# Side-chain substitutions in a minibinder against a Bacillales C1q domain-containing protein

The site on this C1q domain-containing protein from Bacillales posed a problem of mixed chemistry. Its strands and loops placed nonpolar side chains beside hydroxyls and carboxylates, so a helical binder had to cover the oily patches without stranding polar groups away from water. All structures came from modelling, and effects on binding were predicted by scoring those models, not measured.

Target sequence, possibly one domain of the protein: MRASAFRANKNTPQLYKAAVTPSVKVLFQTEQFDLANEYNPHISTFIPTENGIYEITAKVSFCPSKSKNDNSSKNKKDNCKCDYCKKTSCNCDYCKKNHSSKDKKKHSSKEYVASLSINVNGDDLDIDNEFFEKSRPIGLSVTTILQLQAGDRVQVIFSASANGEILADAPLTNFQAARFPSPM

Starting minibinder, 68 residues: MTARERFERVLARAERILEDPTEENIEIALNLYFGFLRDVQRAGLATKEEYREFYKRFFRVANRAAAR

Helices 2 and 3 of the binder faced the site. Each step altered the working design, meaning the best design up to that point, and was compared with it. All substitutions were in the binder.

## 1. Lys56→His, Ala62→Met and Ala66→Phe

In helix 3, Lys56 formed a salt bridge with target Asp123 and a hydrogen bond to the backbone of target Asp124, while both alanines rested on target Pro22. The three substitutions were predicted to destabilize the complex greatly and were discarded. No reliable binding pose emerged. Loss of the charge pair or crowding at the proline could have been responsible, but these effects were not separated.

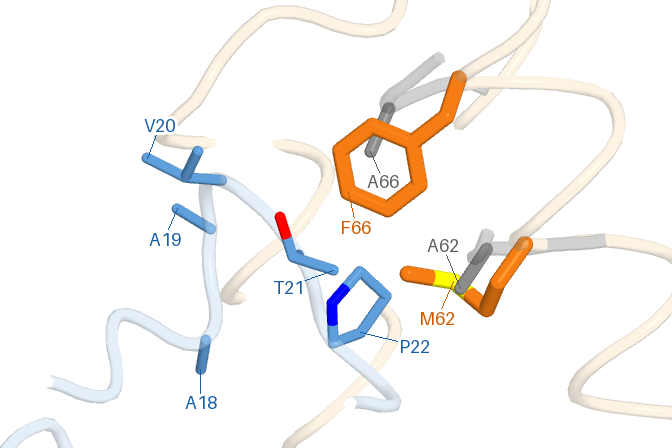
Ala62→Met and Ala66→Phe near target Ala18 to Pro22, with old side chains gray, new ones orange and target residues blue. Dashes in these pictures mark polar contacts in a single prediction; the discussion ignores those that don't recur across predictions.

## 2. Glu27→Arg

Glu27, in helix 2, only grazed target Ala19. The variant was predicted to bind worse, so glutamate stayed. Its placement on the target was uncertain, and so faint an original contact did not explain the cost of reversing the charge.

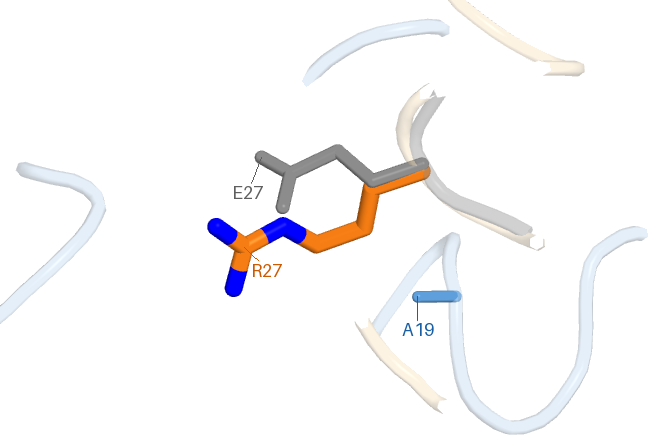
Glu27→Arg beside target Ala19, with the variant laid onto the earlier pose.

## 3. Gln41→Met

Gln41, late in helix 2, lay against target Phe131. Methionine was far superior by the score and entered the working design. It packed against target Asn129, while binder Arg42 gained contact with target Phe131 and binder Leu37 lost it. A flexible, nonpolar side chain probably settled onto these strands more easily than an amide, which must shed water when buried.

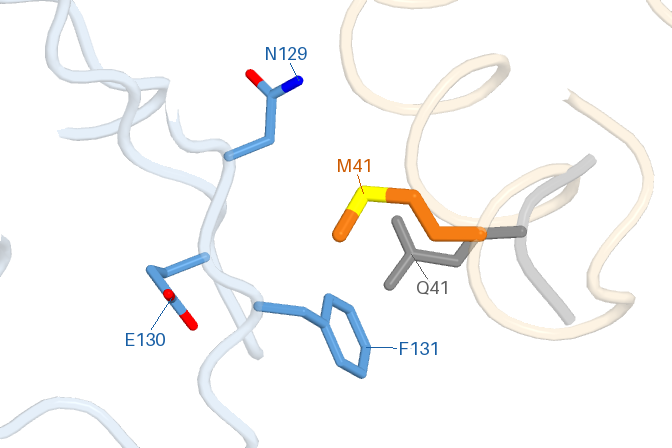
Gln41→Met beside target Asn129, Glu130 and Phe131.

## 4. Arg38→Ala

Arg38, in helix 2, formed a salt bridge with target Glu111 and leaned on target Phe131. Truncation to alanine was predicted to stabilize the complex and was carried forward. Ala38 kept the phenylalanine contact without the salt bridge. The charge pair may not have repaid the cost of confining an arginine here, especially one helical turn from the binder's similarly charged Arg42.

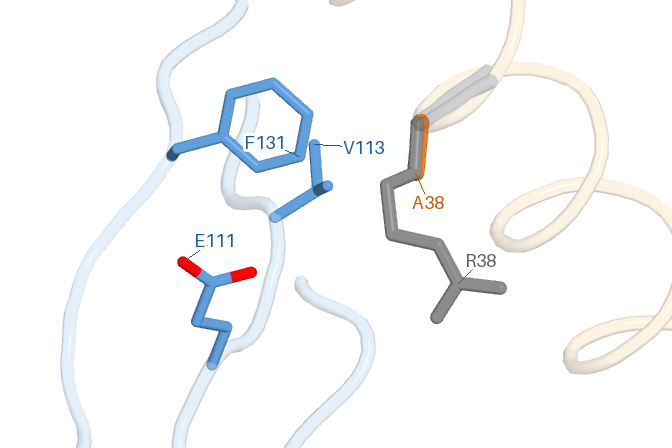
Arg38→Ala beside target Glu111, Val113 and Phe131.

## 5. Arg13→Glu, Phe34→Tyr and Leu45→Asp

Phe34, in helix 2, packed against target Val113, Ala160 and Ser161. Neither Arg13 in helix 1 nor Leu45 in a loop had a lasting target contact. This combination was expected to be a stronger binder, and all three substitutions were kept.

Tyr34 preserved the ring's packing and added a hydrogen bond to the backbone of target Ala160. Glu13 brushed target Tyr84, Asp45 remained clear of the target, and binder Met41 gained contact with target Val113. The hydrogen bond was a plausible contributor, although no single substitution could be credited.

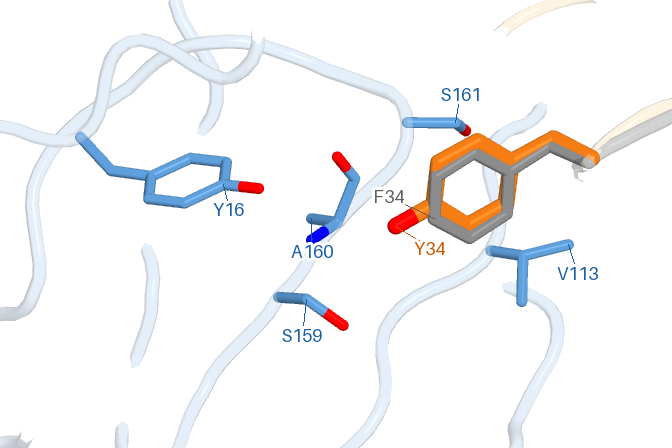
Phe34→Tyr among target Tyr16, Val113, Ser159, Ala160 and Ser161, with the old binder laid onto the new pose.

## 6. Ile17→Val, Ile26→Trp and Ala62→Ser

Ile17, in helix 1, lightly touched target Tyr84. Ile26 in helix 2 packed against target Ala19, and Ala62 in helix 3 against target Pro22. Predicted binding was far worse, and the set was dropped. The variant could not be placed with confidence. A bulky indole or a polar hydroxyl may have fitted the nonpolar target loop poorly, though trimming Ile17 could also have mattered.

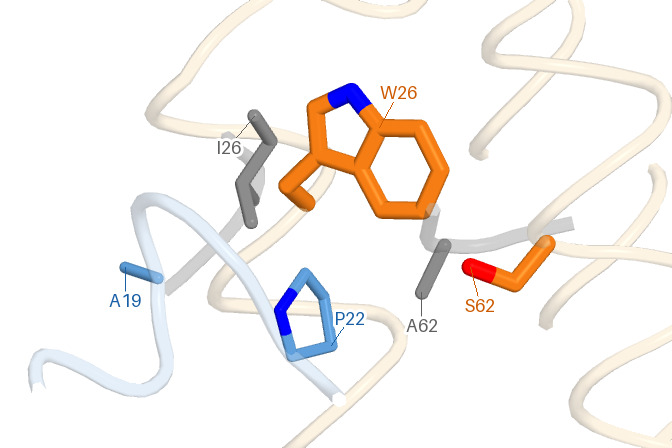
Ile26→Trp and Ala62→Ser beside target Ala19 and Pro22.

## 7. Arg42→Tyr

From helix 2, Arg42 hydrogen-bonded to target His107, formed a salt bridge with target Glu111 and packed against target Phe131. Tyrosine proved far inferior by the score and was rejected. It made no steady target contact, and the pose shifted. Binder Met41 left target Val113, while binder Arg52 exchanged its bonds to target Asp123 and Asp124 for one to the backbone of target Leu125. Arginine apparently supplied a combination of reach and positive charge that the ring could not replace.

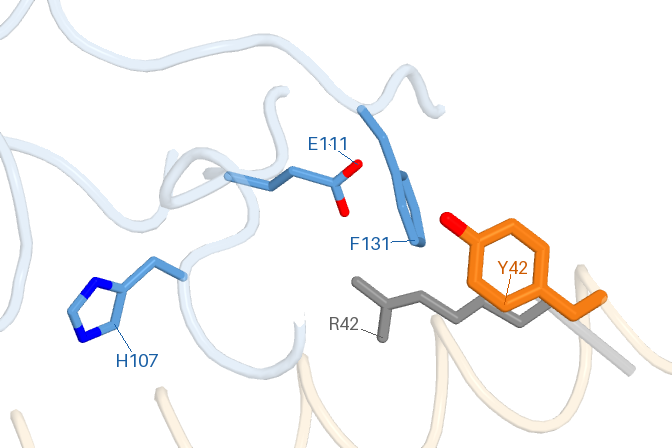
Arg42→Tyr beside target His107, Glu111 and Phe131.

## 8. Ala38→Met

Ala38 contacted only target Phe131. With methionine, predicted binding was about the same, and alanine was retained. Met38 reached target Tyr112 and Val113 as well as Phe131. Elsewhere, binder Glu27 paired with target Lys68, and binder Leu30 met target Ala19, yet the added contacts brought no clear benefit. Since a long, neutral side chain was tolerated, the gain in step 4 probably owed more to removing the charge than to reducing size.

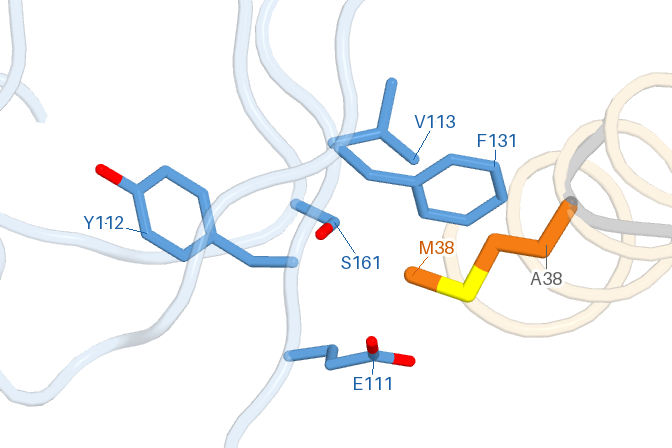
Ala38→Met among target Glu111, Tyr112, Val113, Phe131 and Ser161.

## 9. Arg9→Glu

Arg9, in helix 1, had no persistent contact with the target. Reversing its charge left the predicted stability of the complex essentially unchanged, and the working design kept arginine. Glu9 likewise found no partner, consistent with a position outside the interface.

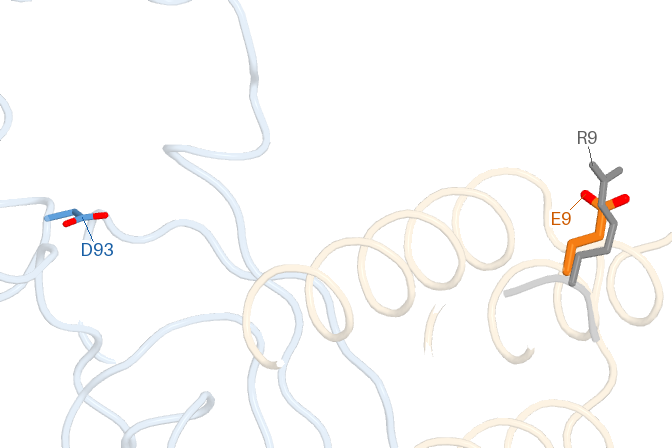
Arg9→Glu shown with target Asp93.

## 10. Leu37→Lys

Leu37, in helix 2, made only glancing contact with target Val113 and Asn129. The lysine variant was expected to be a much weaker binder and was set aside. It yielded no dependable pose. Leucine may have filled a confined space between the binder's helices and the target strands, where a longer, charged side chain would be poorly accommodated.

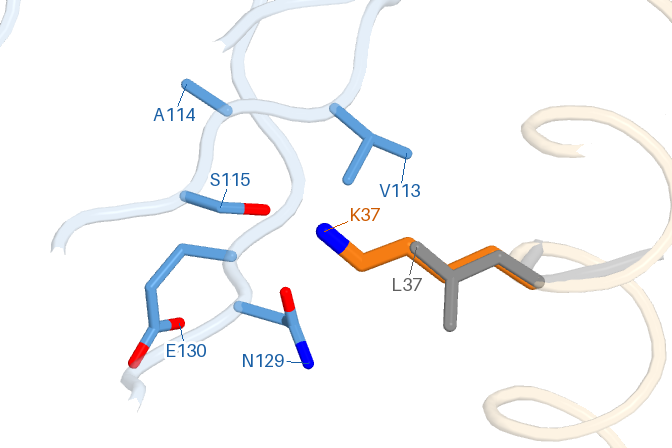
Leu37→Lys near target Val113, Ser115, Asn129 and their neighbors, with the variant laid onto the earlier pose.

## 11. Arg9→Tyr, Leu30→Met and Tyr34→Phe

Arg9 lay away from the interface. In helix 2, Leu30 rested on target Ala18, and Tyr34 packed against target Val113, Ala160 and Ser161 while hydrogen-bonding to the Ala160 backbone. The variant was about level by the score, so none of the three was adopted.

Tyr9 made no steady contact, and Met30 added target Pro22 to its packing. Phe34 lost the hydrogen bond but kept the other contacts and gained target Ser159. The hydroxyl therefore seemed dispensable in this setting, although the new packing could have masked its loss.

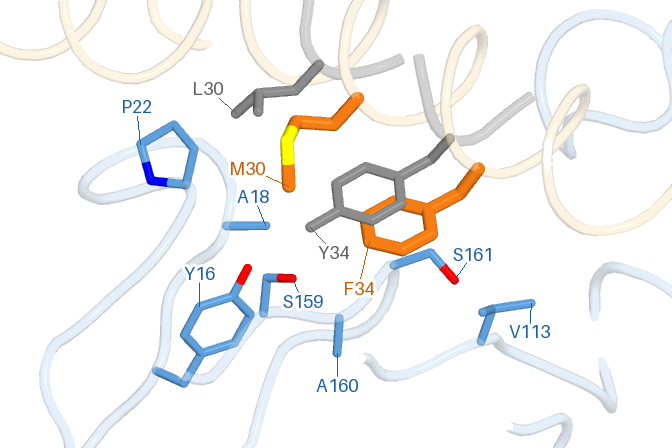
Leu30→Met and Tyr34→Phe among target Tyr16, Ala18, Pro22, Val113 and Ser159 to Ser161.

## 12. Leu32→Phe, Phe36→Glu and Met41→Phe

Of these helix 2 residues, only Met41 consistently engaged the target, packing against its Val113, Asn129, Glu130 and Phe131. A large destabilization of the complex was predicted, and the working design stood.

In a shifted pose, Phe41 had no steady contact, Phe32 met target Tyr94, and Glu36 skimmed target His107. Binder Arg52 traded target Asp123 and Asp124 for Asp126, and binder Phe59 left target Ser23. The rigid ring at position 41 may have been unable to follow methionine's path, but a charge at position 36 could also have disturbed the binder's own packing.

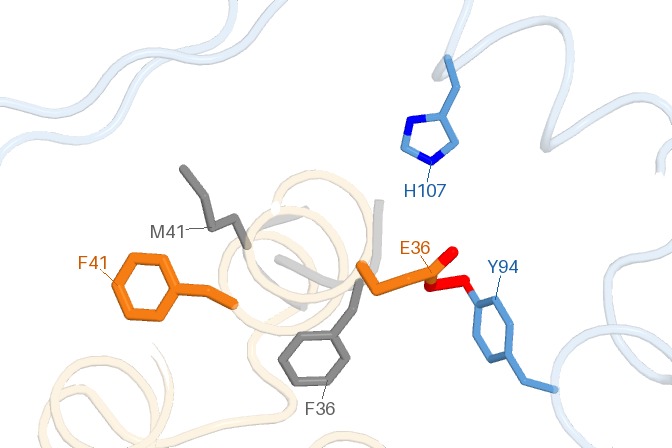
Met41→Phe and Phe36→Glu with target Tyr94 and His107, the old binder laid onto the new pose.

## 13. Glu23→Asp

Glu23, at the start of helix 2, packed against target Ala19. Aspartate was predicted to bind worse and was not kept. Asp23 scarcely reached the alanine. Because the charge was conserved, glutamate's extra methylene probably mattered, providing reach and a little nonpolar surface.

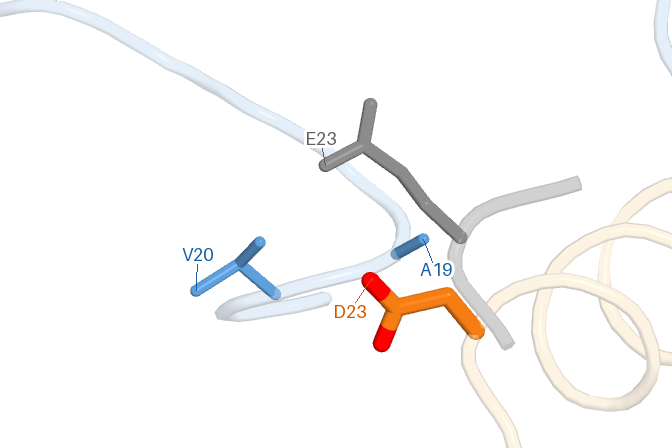
Glu23→Asp beside target Ala19 and Val20.

## 14. Glu13→Leu

Glu13, in helix 1, had only a marginal contact with target Tyr84. Leucine was inferior by the score, leaving glutamate in place. Leu13 had no steady target contact, and binder Arg52 lost its salt bridge with target Asp123. That indirect loss may have contributed, but the contacts did not show how it arose.

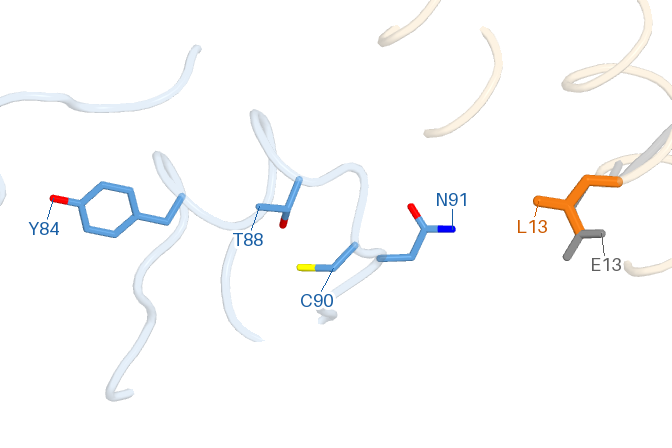
Glu13→Leu near target Tyr84, Thr88, Cys90 and Asn91.

## 15. Asp39→Tyr

Asp39, in helix 2, made no regular contact with the target. A weaker binder was expected with tyrosine, so aspartate remained. Tyr39 also stayed out of contact, leaving the result unexplained by the interface.

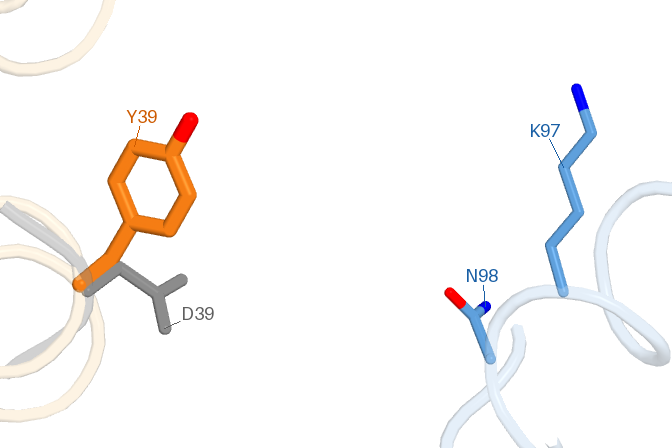
Asp39→Tyr shown with target Lys97 and Asn98.

## 16. Leu37→Tyr

Leu37 still sat just within reach of target Val113 and Asn129. Tyrosine was predicted to bind far worse and was not adopted. It packed against both residues and target Phe131, but binder Met41 lost Val113 and Asn129, and binder Tyr34 lost its hydrogen bond. New hydrogen bonds from binder Arg52 to the target Leu125 backbone and from binder Tyr55 to target Ser159 evidently did not compensate. As with lysine, a longer side chain with a polar tip seemed ill suited to this space, here apparently displacing its neighbors.

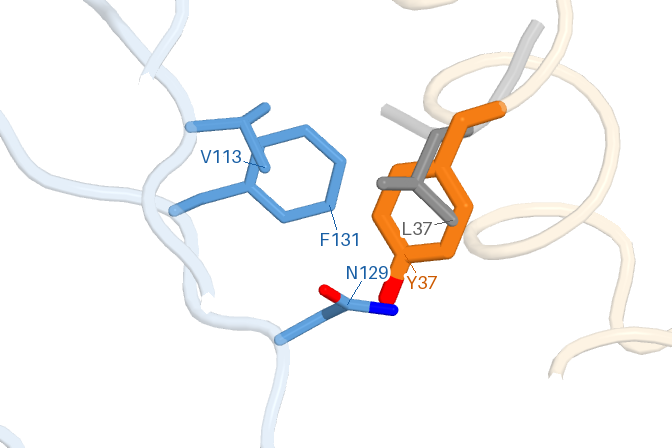
Leu37→Tyr beside target Val113, Asn129 and Phe131.

## The final design and the preferences of the site

The best design overall was the one reached in step 5, carrying Arg13→Glu, Phe34→Tyr, Arg38→Ala, Gln41→Met and Leu45→Asp. It was predicted to bind far better than the starting design, with a confidently modelled interface.

Final sequence: MTARERFERVLAEAERILEDPTEENIEIALNLYYGFLADVMRAGDATKEEYREFYKRFFRVANRAAAR

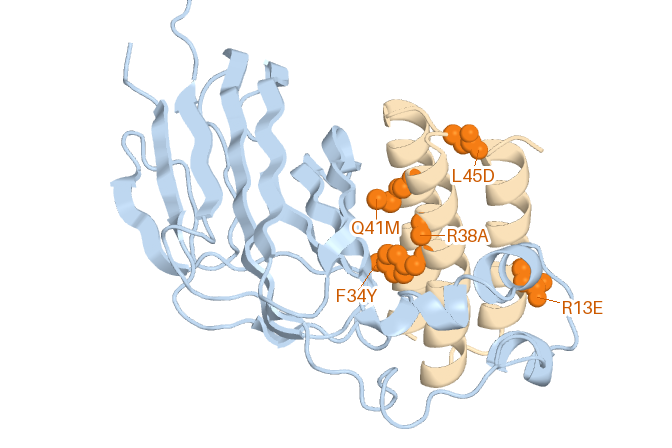
The final complex, with the target pale blue, the binder pale orange and side chains that differed from the start as orange spheres.

On binder helix 2, the predictions favored an aromatic ring at position 34 against target Val113, Ala160 and Ser161, and flexible methionine at 41 across target Val113 and Asn129 to Phe131. They also favored leucine at 37, a neutral residue at 38 and arginine at 42, reaching target His107 and Glu111. At position 23, glutamate suited target Ala19 better than aspartate did.

On binder helix 3, Lys48, Arg52 and Lys56 met the target's acidic stretch from Asp123 to Asp126, and Tyr55 covered target Ser115 and Ile127. Phe59, Ala62 and Ala66 lay against target Pro22, with Asn63 hydrogen-bonded to target Ser23. None of these was varied alone, so their individual requirements remained uncertain.

The predictions argued against lysine or tyrosine at binder position 37, tyrosine at 42 and, less directly, bulky or polar replacements facing the target's Ala19 to Pro22 loop. They also favored keeping the binder's peripheral acids at 13, 27 and 39. Extra contacts alone were no advantage, particularly when they came at the expense of the packing around binder Met41.